# Side-chain replacements in a nanobody against a hemerythrin-like protein

The binder covers a mostly helical surface of a hemerythrin-like domain-containing protein from Actinomycetota. Methionine, isoleucine, leucine, alanine and phenylalanine form a nonpolar patch there, bordered by acidic and basic side chains. The binder is a 113-residue nanobody (VHH). None of these designs has been made or tested, and all structures and binding effects are predictions.

Target sequence: MSLVQWSDDLKTGVCGVDCQHKALIRMLSGLYSIAEKSQDREVVSEAASLLADFVVEHFQCEEKTMRDIVYPAYESHKKQHDEFACKVAEIVQHFDESGDNGSLTTSVQSYMVPWLIEHFTKTDKEMAGFIAGGPSGKAA

Starting nanobody: DVQLVESGGGLVQPGGSLRLSCAASESGVRLKVVAWYRQGPGEQRELVAVIFSEEFLMYADSVKGRFTISRDNAKNMVYLLMSNLRPEDTAVYYCNRNLRQPWGQGTQVTVSS

Predicted starting complex, target first:
């Protein structure tokens, strides 16, 4: 699949998380399209940086939620976040050094998309399950 | 030395319109990729719209069809034209290029009858 599309299979059931996941998917598709079509190196670099910024902001929001609810698997979940954010920063830096649109589109398609789908459907759903069944879930 | 400054907010009735402005400071950095964000009371900051180029615009679902992002290259300004405003659009609106810049003060938009 050359581009990822949002589907209900990706839903965690936590509205704020799902909204940010949709935005991430759209930004990935946008970056891919711009890197395929644009010859303006600064535009591609700024688009890649915006994606990296949004990834970090999204992860920080999830991490705050996990700390607030004392999520038992916080450290392992955060480790996945830190590894992905570090890799995205490396990909952006490589583009800034090389100007290689093809390498960037490959990284989006072959690394970022599969990683995010796996993270959304497994790790984030585990967190969402804990949120739904947590200590304050008695108001059913 | 680039500083982005938001302006154009205000109080408006539901169904009304506002145009927000995003300007660079006096130094000569051209605005290319700019994002608008908003943060309502007690809410997380939300991405609203992005201008990557005149041919590539992105909008959050909640504002698609009502908001228009644009860039005036001659004035080095980015705008967010907000139409058919709703109470849930009430927020402080920010523009930014990247995380390396601190957030500005933003501009308050209040939609109330």

Numbering is sequential along each chain and follows no antibody scheme. In the starting model, binder A35, V50 and F52 surround target L50, while binder M58 lies against target A23, R26 and M27. Salt bridges join binder K32 to target D40 and E42, binder D61 to target R26, and binder R97 to target E46.

Every replacement is in the binder. Each variant is built from and compared with the current lead, the best design up to that point.

## CDR2 and the nonpolar patch

Applied to the starting design, F52→S is predicted to disfavor binding. The phenylalanine rests on target I34, A47 and L50, whereas serine only grazes I34. Binder E54 gains a hydrogen bond to target S38 but also sits near the like charge of target D40. Lost nonpolar coverage is the likely main cost.

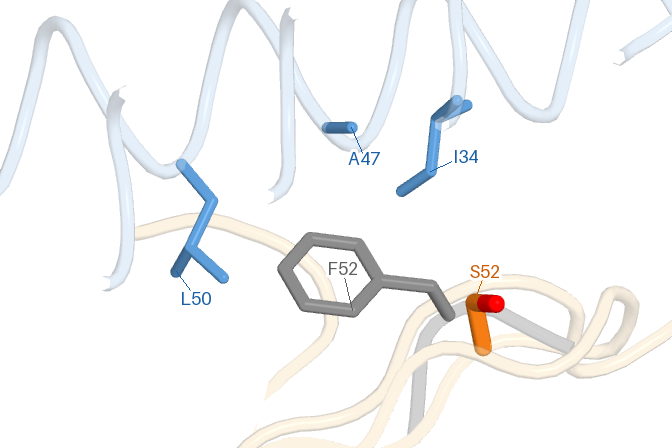
F52→S beside target I34, A47 and L50, with the old side chain gray, the new one orange and target residues blue. Only one of the repeated predictions is pictured each time, with dashes for its possible hydrogen bonds; the description keeps to bonds found in a majority of the models.

The computed effect of F52→H + F56→L + Y59→F is to reduce binding sharply. In the current lead, F52 is well seated, while F56 only brushes target S33 and I34, and Y59 target R26. The variant cannot be placed reliably on the target. A polar histidine on the nonpolar patch is a plausible cause, but the three replacements are not separated.

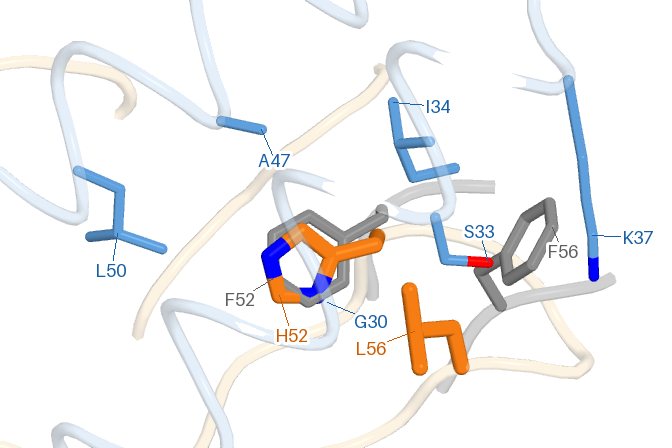
F52→H and F56→L with target G30, S33, I34, K37, A47 and L50.

The modelled grip of the M58→L variant neither tightens nor loosens appreciably. Leucine keeps methionine's contacts with target R26 and M27 but loses A23, and binder R45 gains a salt bridge to target E57. The two similarly sized nonpolar side chains appear roughly interchangeable, and M58 stays.

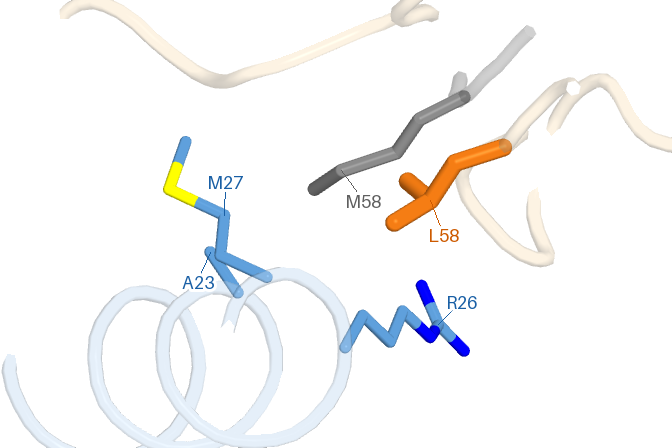
M58→L with target A23, R26 and M27.

## CDR3 and the acidic border

Relative to the current lead, L99→K makes the predicted interaction neither stronger nor weaker. Lysine preserves both the packing and the backbone hydrogen bond with target D53, and adds a salt bridge to target E57. The cost of stripping water from the charges may cancel that gain. L99 is kept.

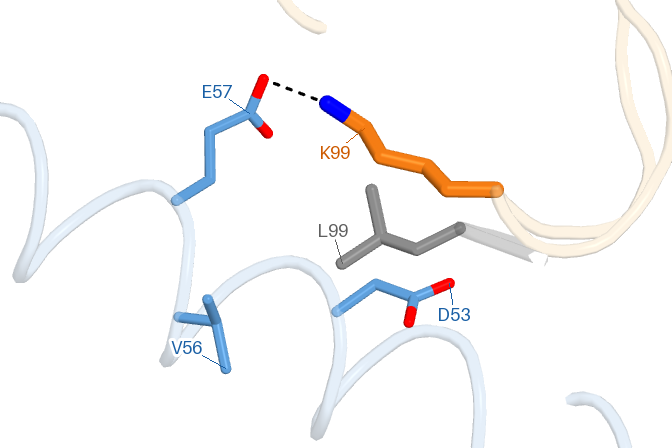
L99→K with target D53, V56 and E57.

F56→G + N98→D + L99→F counts as a heavy loss for predicted binding. No dependable pose remains to compare with the old contacts. Aspartate introduces a negative charge where N98 skims target D53, glycine makes CDR2 more flexible, and phenylalanine adds bulk where L99 meets that same target aspartate. Any of these could contribute.

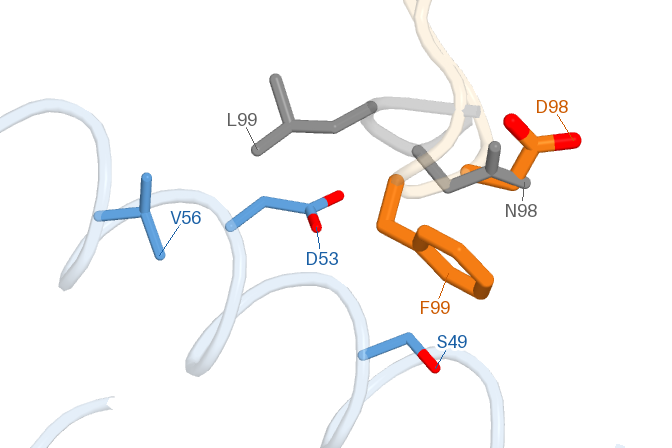
L99→F and N98→D, laid onto the earlier design's pose, with target S49, D53 and V56.

## CDR2 along the helix bearing target R26

With F52→I, predicted affinity is diminished versus the current lead. Isoleucine retains target I34 but gives up A47 and L50. Together with the serine result, this suggests that the position needs the reach of the phenyl ring as well as its hydrophobicity.

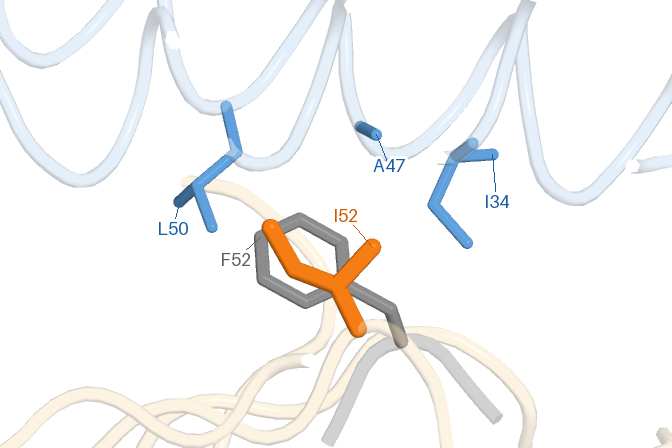
F52→I with target I34, A47 and L50.

Applied to the current lead, V50→F favors binding in the model. Valine contacts target L50, whereas phenylalanine lies against target R26 and M27, and binder F56 now settles onto target S33. Methionine and the long arginine side chain are both good partners for an aromatic ring, which may explain the gain. This variant becomes the current lead.

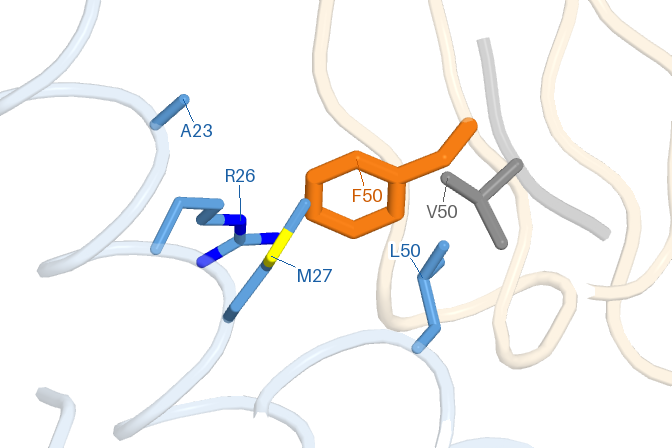
V50→F with target A23, R26, M27 and L50.

What F50→H + F56→Y + N98→V does is greatly reduce predicted binding. In the current lead, F50 covers target R26 and M27, F56 covers target R26, G30 and S33, and N98 hardly reaches target D53. The variant yields no trustworthy pose. Histidine may be too polar for position 50, although its effect is not isolated.

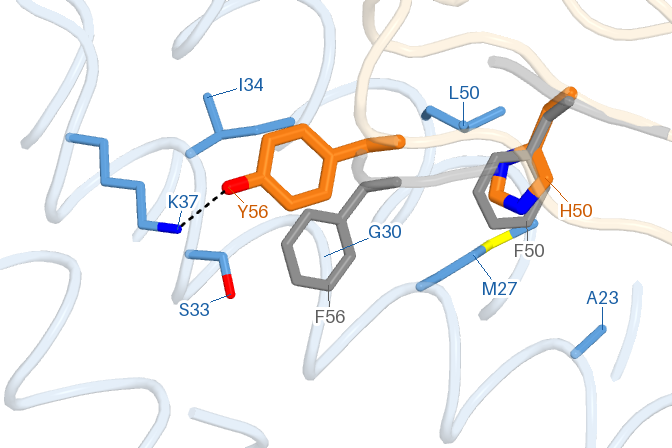
F56→Y and F50→H with target A23, M27, G30, S33, I34, K37 and L50.

The predicted grip of the F56→H variant loosens. Histidine stays against target G30 and S33, adds I34 and forms a hydrogen bond to S33, but it leaves target R26. In this setting, the new polar contact apparently does not repay the lost packing on the arginine.

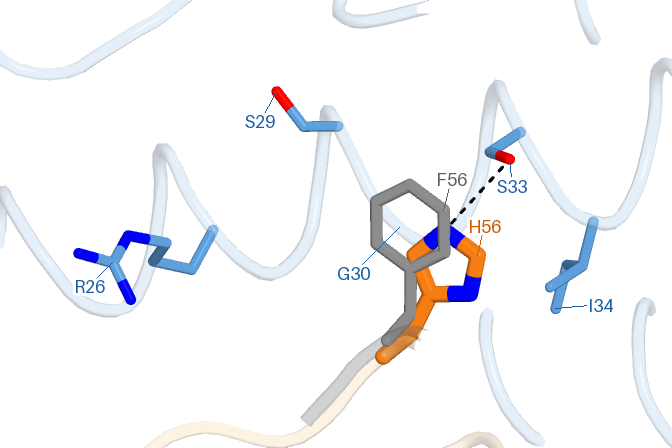
F56→H with target R26, S29, G30, S33 and I34.

Relative to the current lead, F50→P makes the computed interaction far weaker. The ring that meets target R26 and M27 is gone, and the binder's placement becomes uncertain. Proline also lacks a backbone hydrogen-bond donor and may distort the strand leading into the loop.

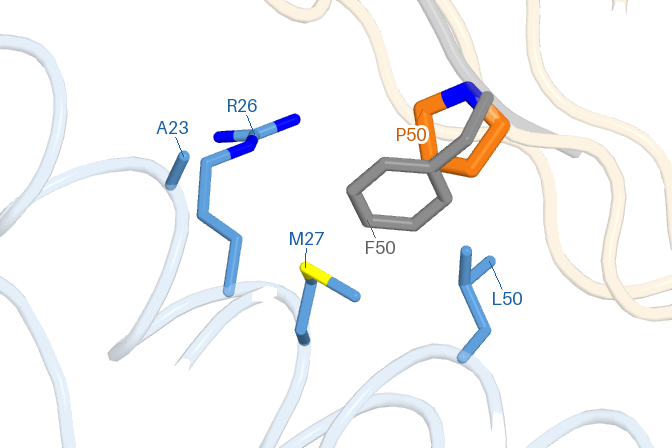
F50→P with target A23, R26, M27 and L50.

M58→F rates as a large win for predicted binding. In the current lead, methionine touches target A23 and R26, and phenylalanine keeps both while extending to target K22. A broad, rigid ring probably covers the alanine and the hydrocarbon stems of the two basic residues more fully. The replacement is carried forward alongside F50.

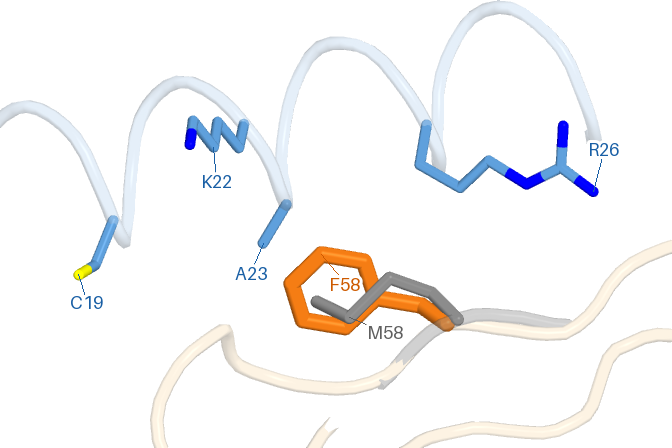
M58→F with target C19, K22, A23 and R26.

With F58→L, expected affinity falls far below that of the current lead. Contact with target K22, A23 and R26 shrinks to a glancing touch on R26. That arginine also loses its backbone hydrogen bonds with binder E55 and L57 and its packing with binder F56, though it gains a salt bridge to binder D61. The ring at 58 thus seems to help seat the neighboring loop.

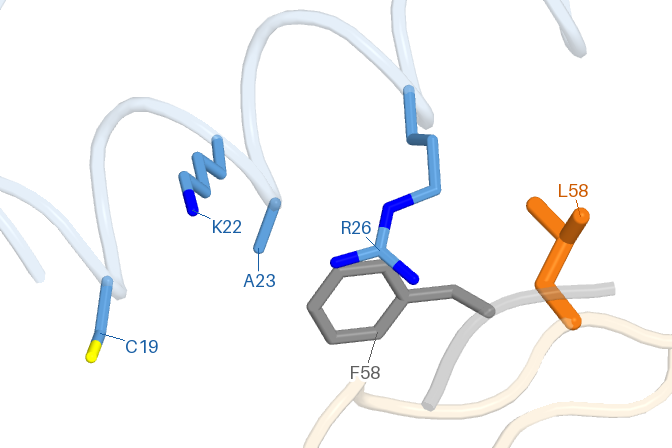
F58→L with target C19, K22, A23 and R26.

## The CDR2 and CDR3 flanks

Applied to the current lead, E55→Y + F56→I + L99→F strongly disfavors predicted binding. Position 55 trades a backbone hydrogen bond to target R26 and a salt bridge to target K37 for contact with target I34 and V43. Position 56 shifts from target S33 to I34. F99 lies against target M27, L50, F54 and E57 but abandons target D53.

Binder V33 gains contact with target L50 while losing its backbone hydrogen bond to target E46, and binder R100 loses its hydrogen bond to target S49. The added nonpolar contact apparently cannot replace these polar anchors, though no single replacement can be blamed.

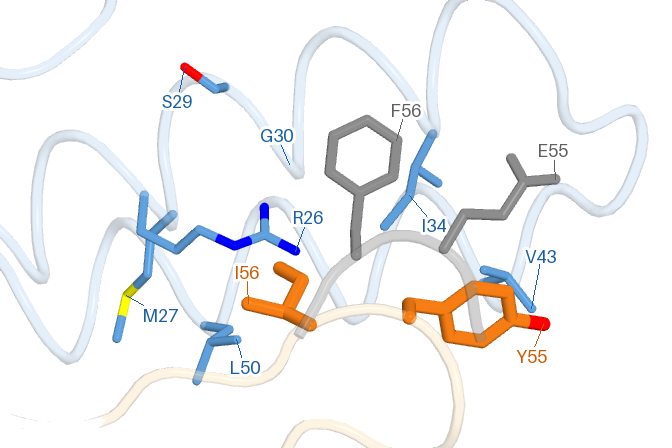
F56→I and E55→Y with target R26, M27, S29, G30, I34, V43 and L50.

The modelled effect of F56→H + L57→V + Q101→G is to boost binding. H56 again exchanges target R26 for I34 and a hydrogen bond to target S33. V57 preserves the backbone hydrogen bond to target R26, position 101 has no steady target contact before or after, and binder L99 gains target F54.

Because F56→H alone is unfavorable in an earlier lead, the difference may lie in its two companions or in the presence of F58. The contacts do not settle which. All three replacements enter the current lead.

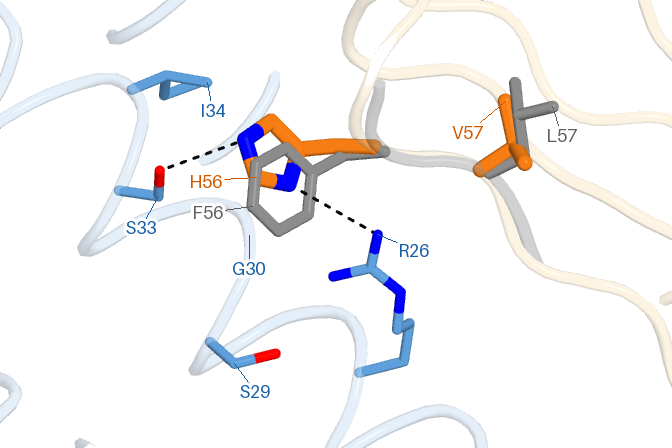
F56→H and L57→V with target R26, S29, G30, S33 and I34.

The computed grip of the S53→T + V57→T + F58→Y variant is about unchanged. Position 53 remains marginal, brushing target I34 and now V43, and T57 keeps the backbone hydrogen bond to target R26. Tyrosine holds target A23 and R26 but not K22, and binder R100 loses its hydrogen bond to target S49. Keeping an aromatic ring at 58 may explain the tolerance. The variant is not adopted.

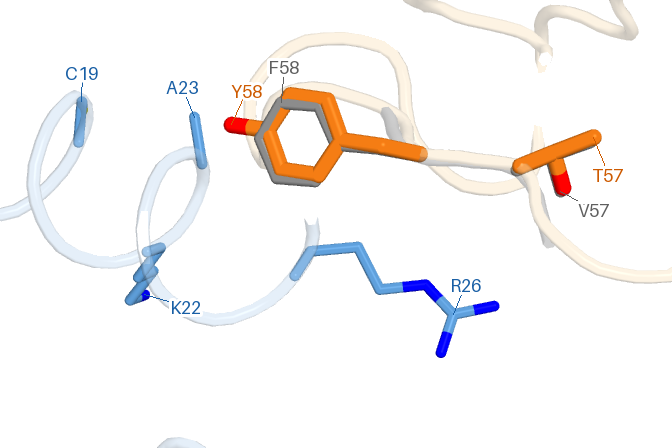
F58→Y and V57→T with target C19, K22, A23 and R26.

Relative to the current lead, F50→V makes the predicted interaction much weaker. Restoring the original valine removes the ring from target R26 and M27 and leaves no reliable pose. Since the starting design does dock with valine, the later replacements may depend on F50.

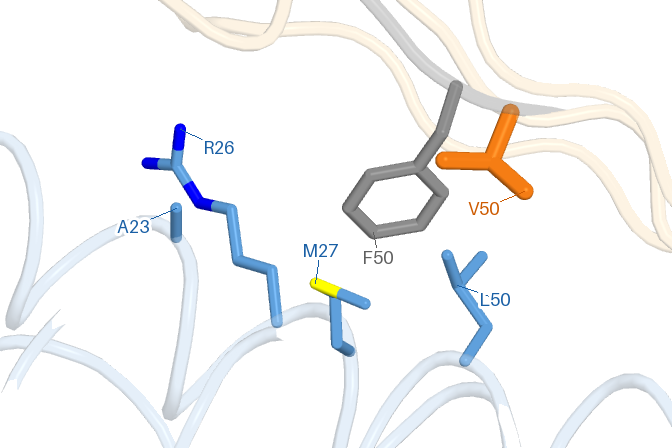
F50→V with target A23, R26, M27 and L50.

With N98→L, computed affinity is diminished. Asparagine only skirts target L50 and D53, whereas leucine presses against target S49, which loses its hydrogen bond with binder R100. Leucine may displace a more useful polar contact, although the same bond disappears in the Y58 variant without a net cost. N98 is kept.

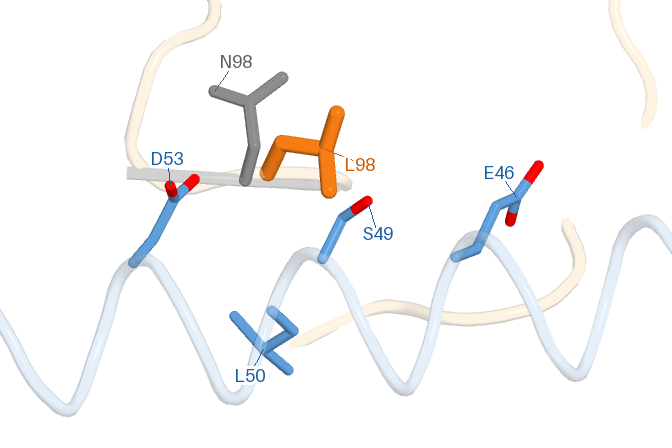
N98→L with target E46, S49, L50 and D53.

## The complete interface

The best design overall carries V50→F + F56→H + L57→V + M58→F + Q101→G. It is predicted to bind far better than the starting design, and its interface is modelled with confidence.

Final nanobody: DVQLVESGGGLVQPGGSLRLSCAASESGVRLKVVAWYRQGPGEQRELVAFIFSEEHVFYADSVKGRFTISRDNAKNMVYLLMSNLRPEDTAVYYCNRNLRGPWGQGTQVTVSS

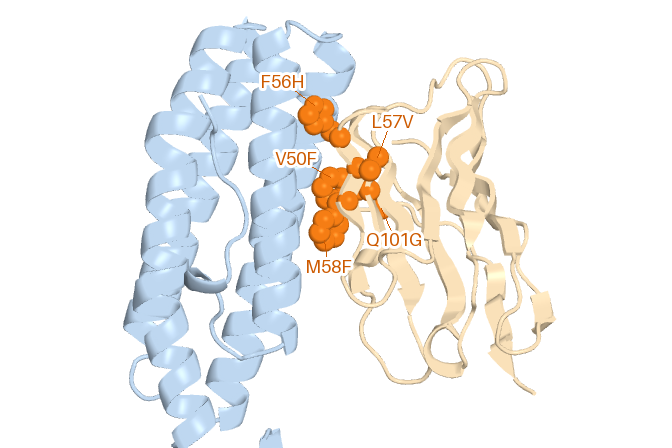
The final complex, with the target pale blue, the binder pale orange and side chains that differ from the start as orange spheres.

The predictions favor three aromatic binder residues at the core: F50 on target R26 and M27, F52 on target M27, G30 and A47, and F58 on target K22, A23 and R26. Tyrosine appears tolerable at 58. Position 57 bonds through its backbone and seems to accept several side chains, while histidine at 56 is favored only in the combination with V57, F58 and G101.

Around this core, the favored model pairs opposite charges: binder K32 with target D40 and E42, binder E55 with target K37, binder D61 with target K22, binder R97 with target E46, and binder R100 with target D53. None of these pairs is probed alone, and an extra salt bridge from position 99 brings no predicted gain.

The predictions argue against smaller, nonaromatic side chains at binder positions 50, 52 and 58, against leucine at 98, and against combinations that give up the border's hydrogen bonds and salt bridges for more nonpolar contact.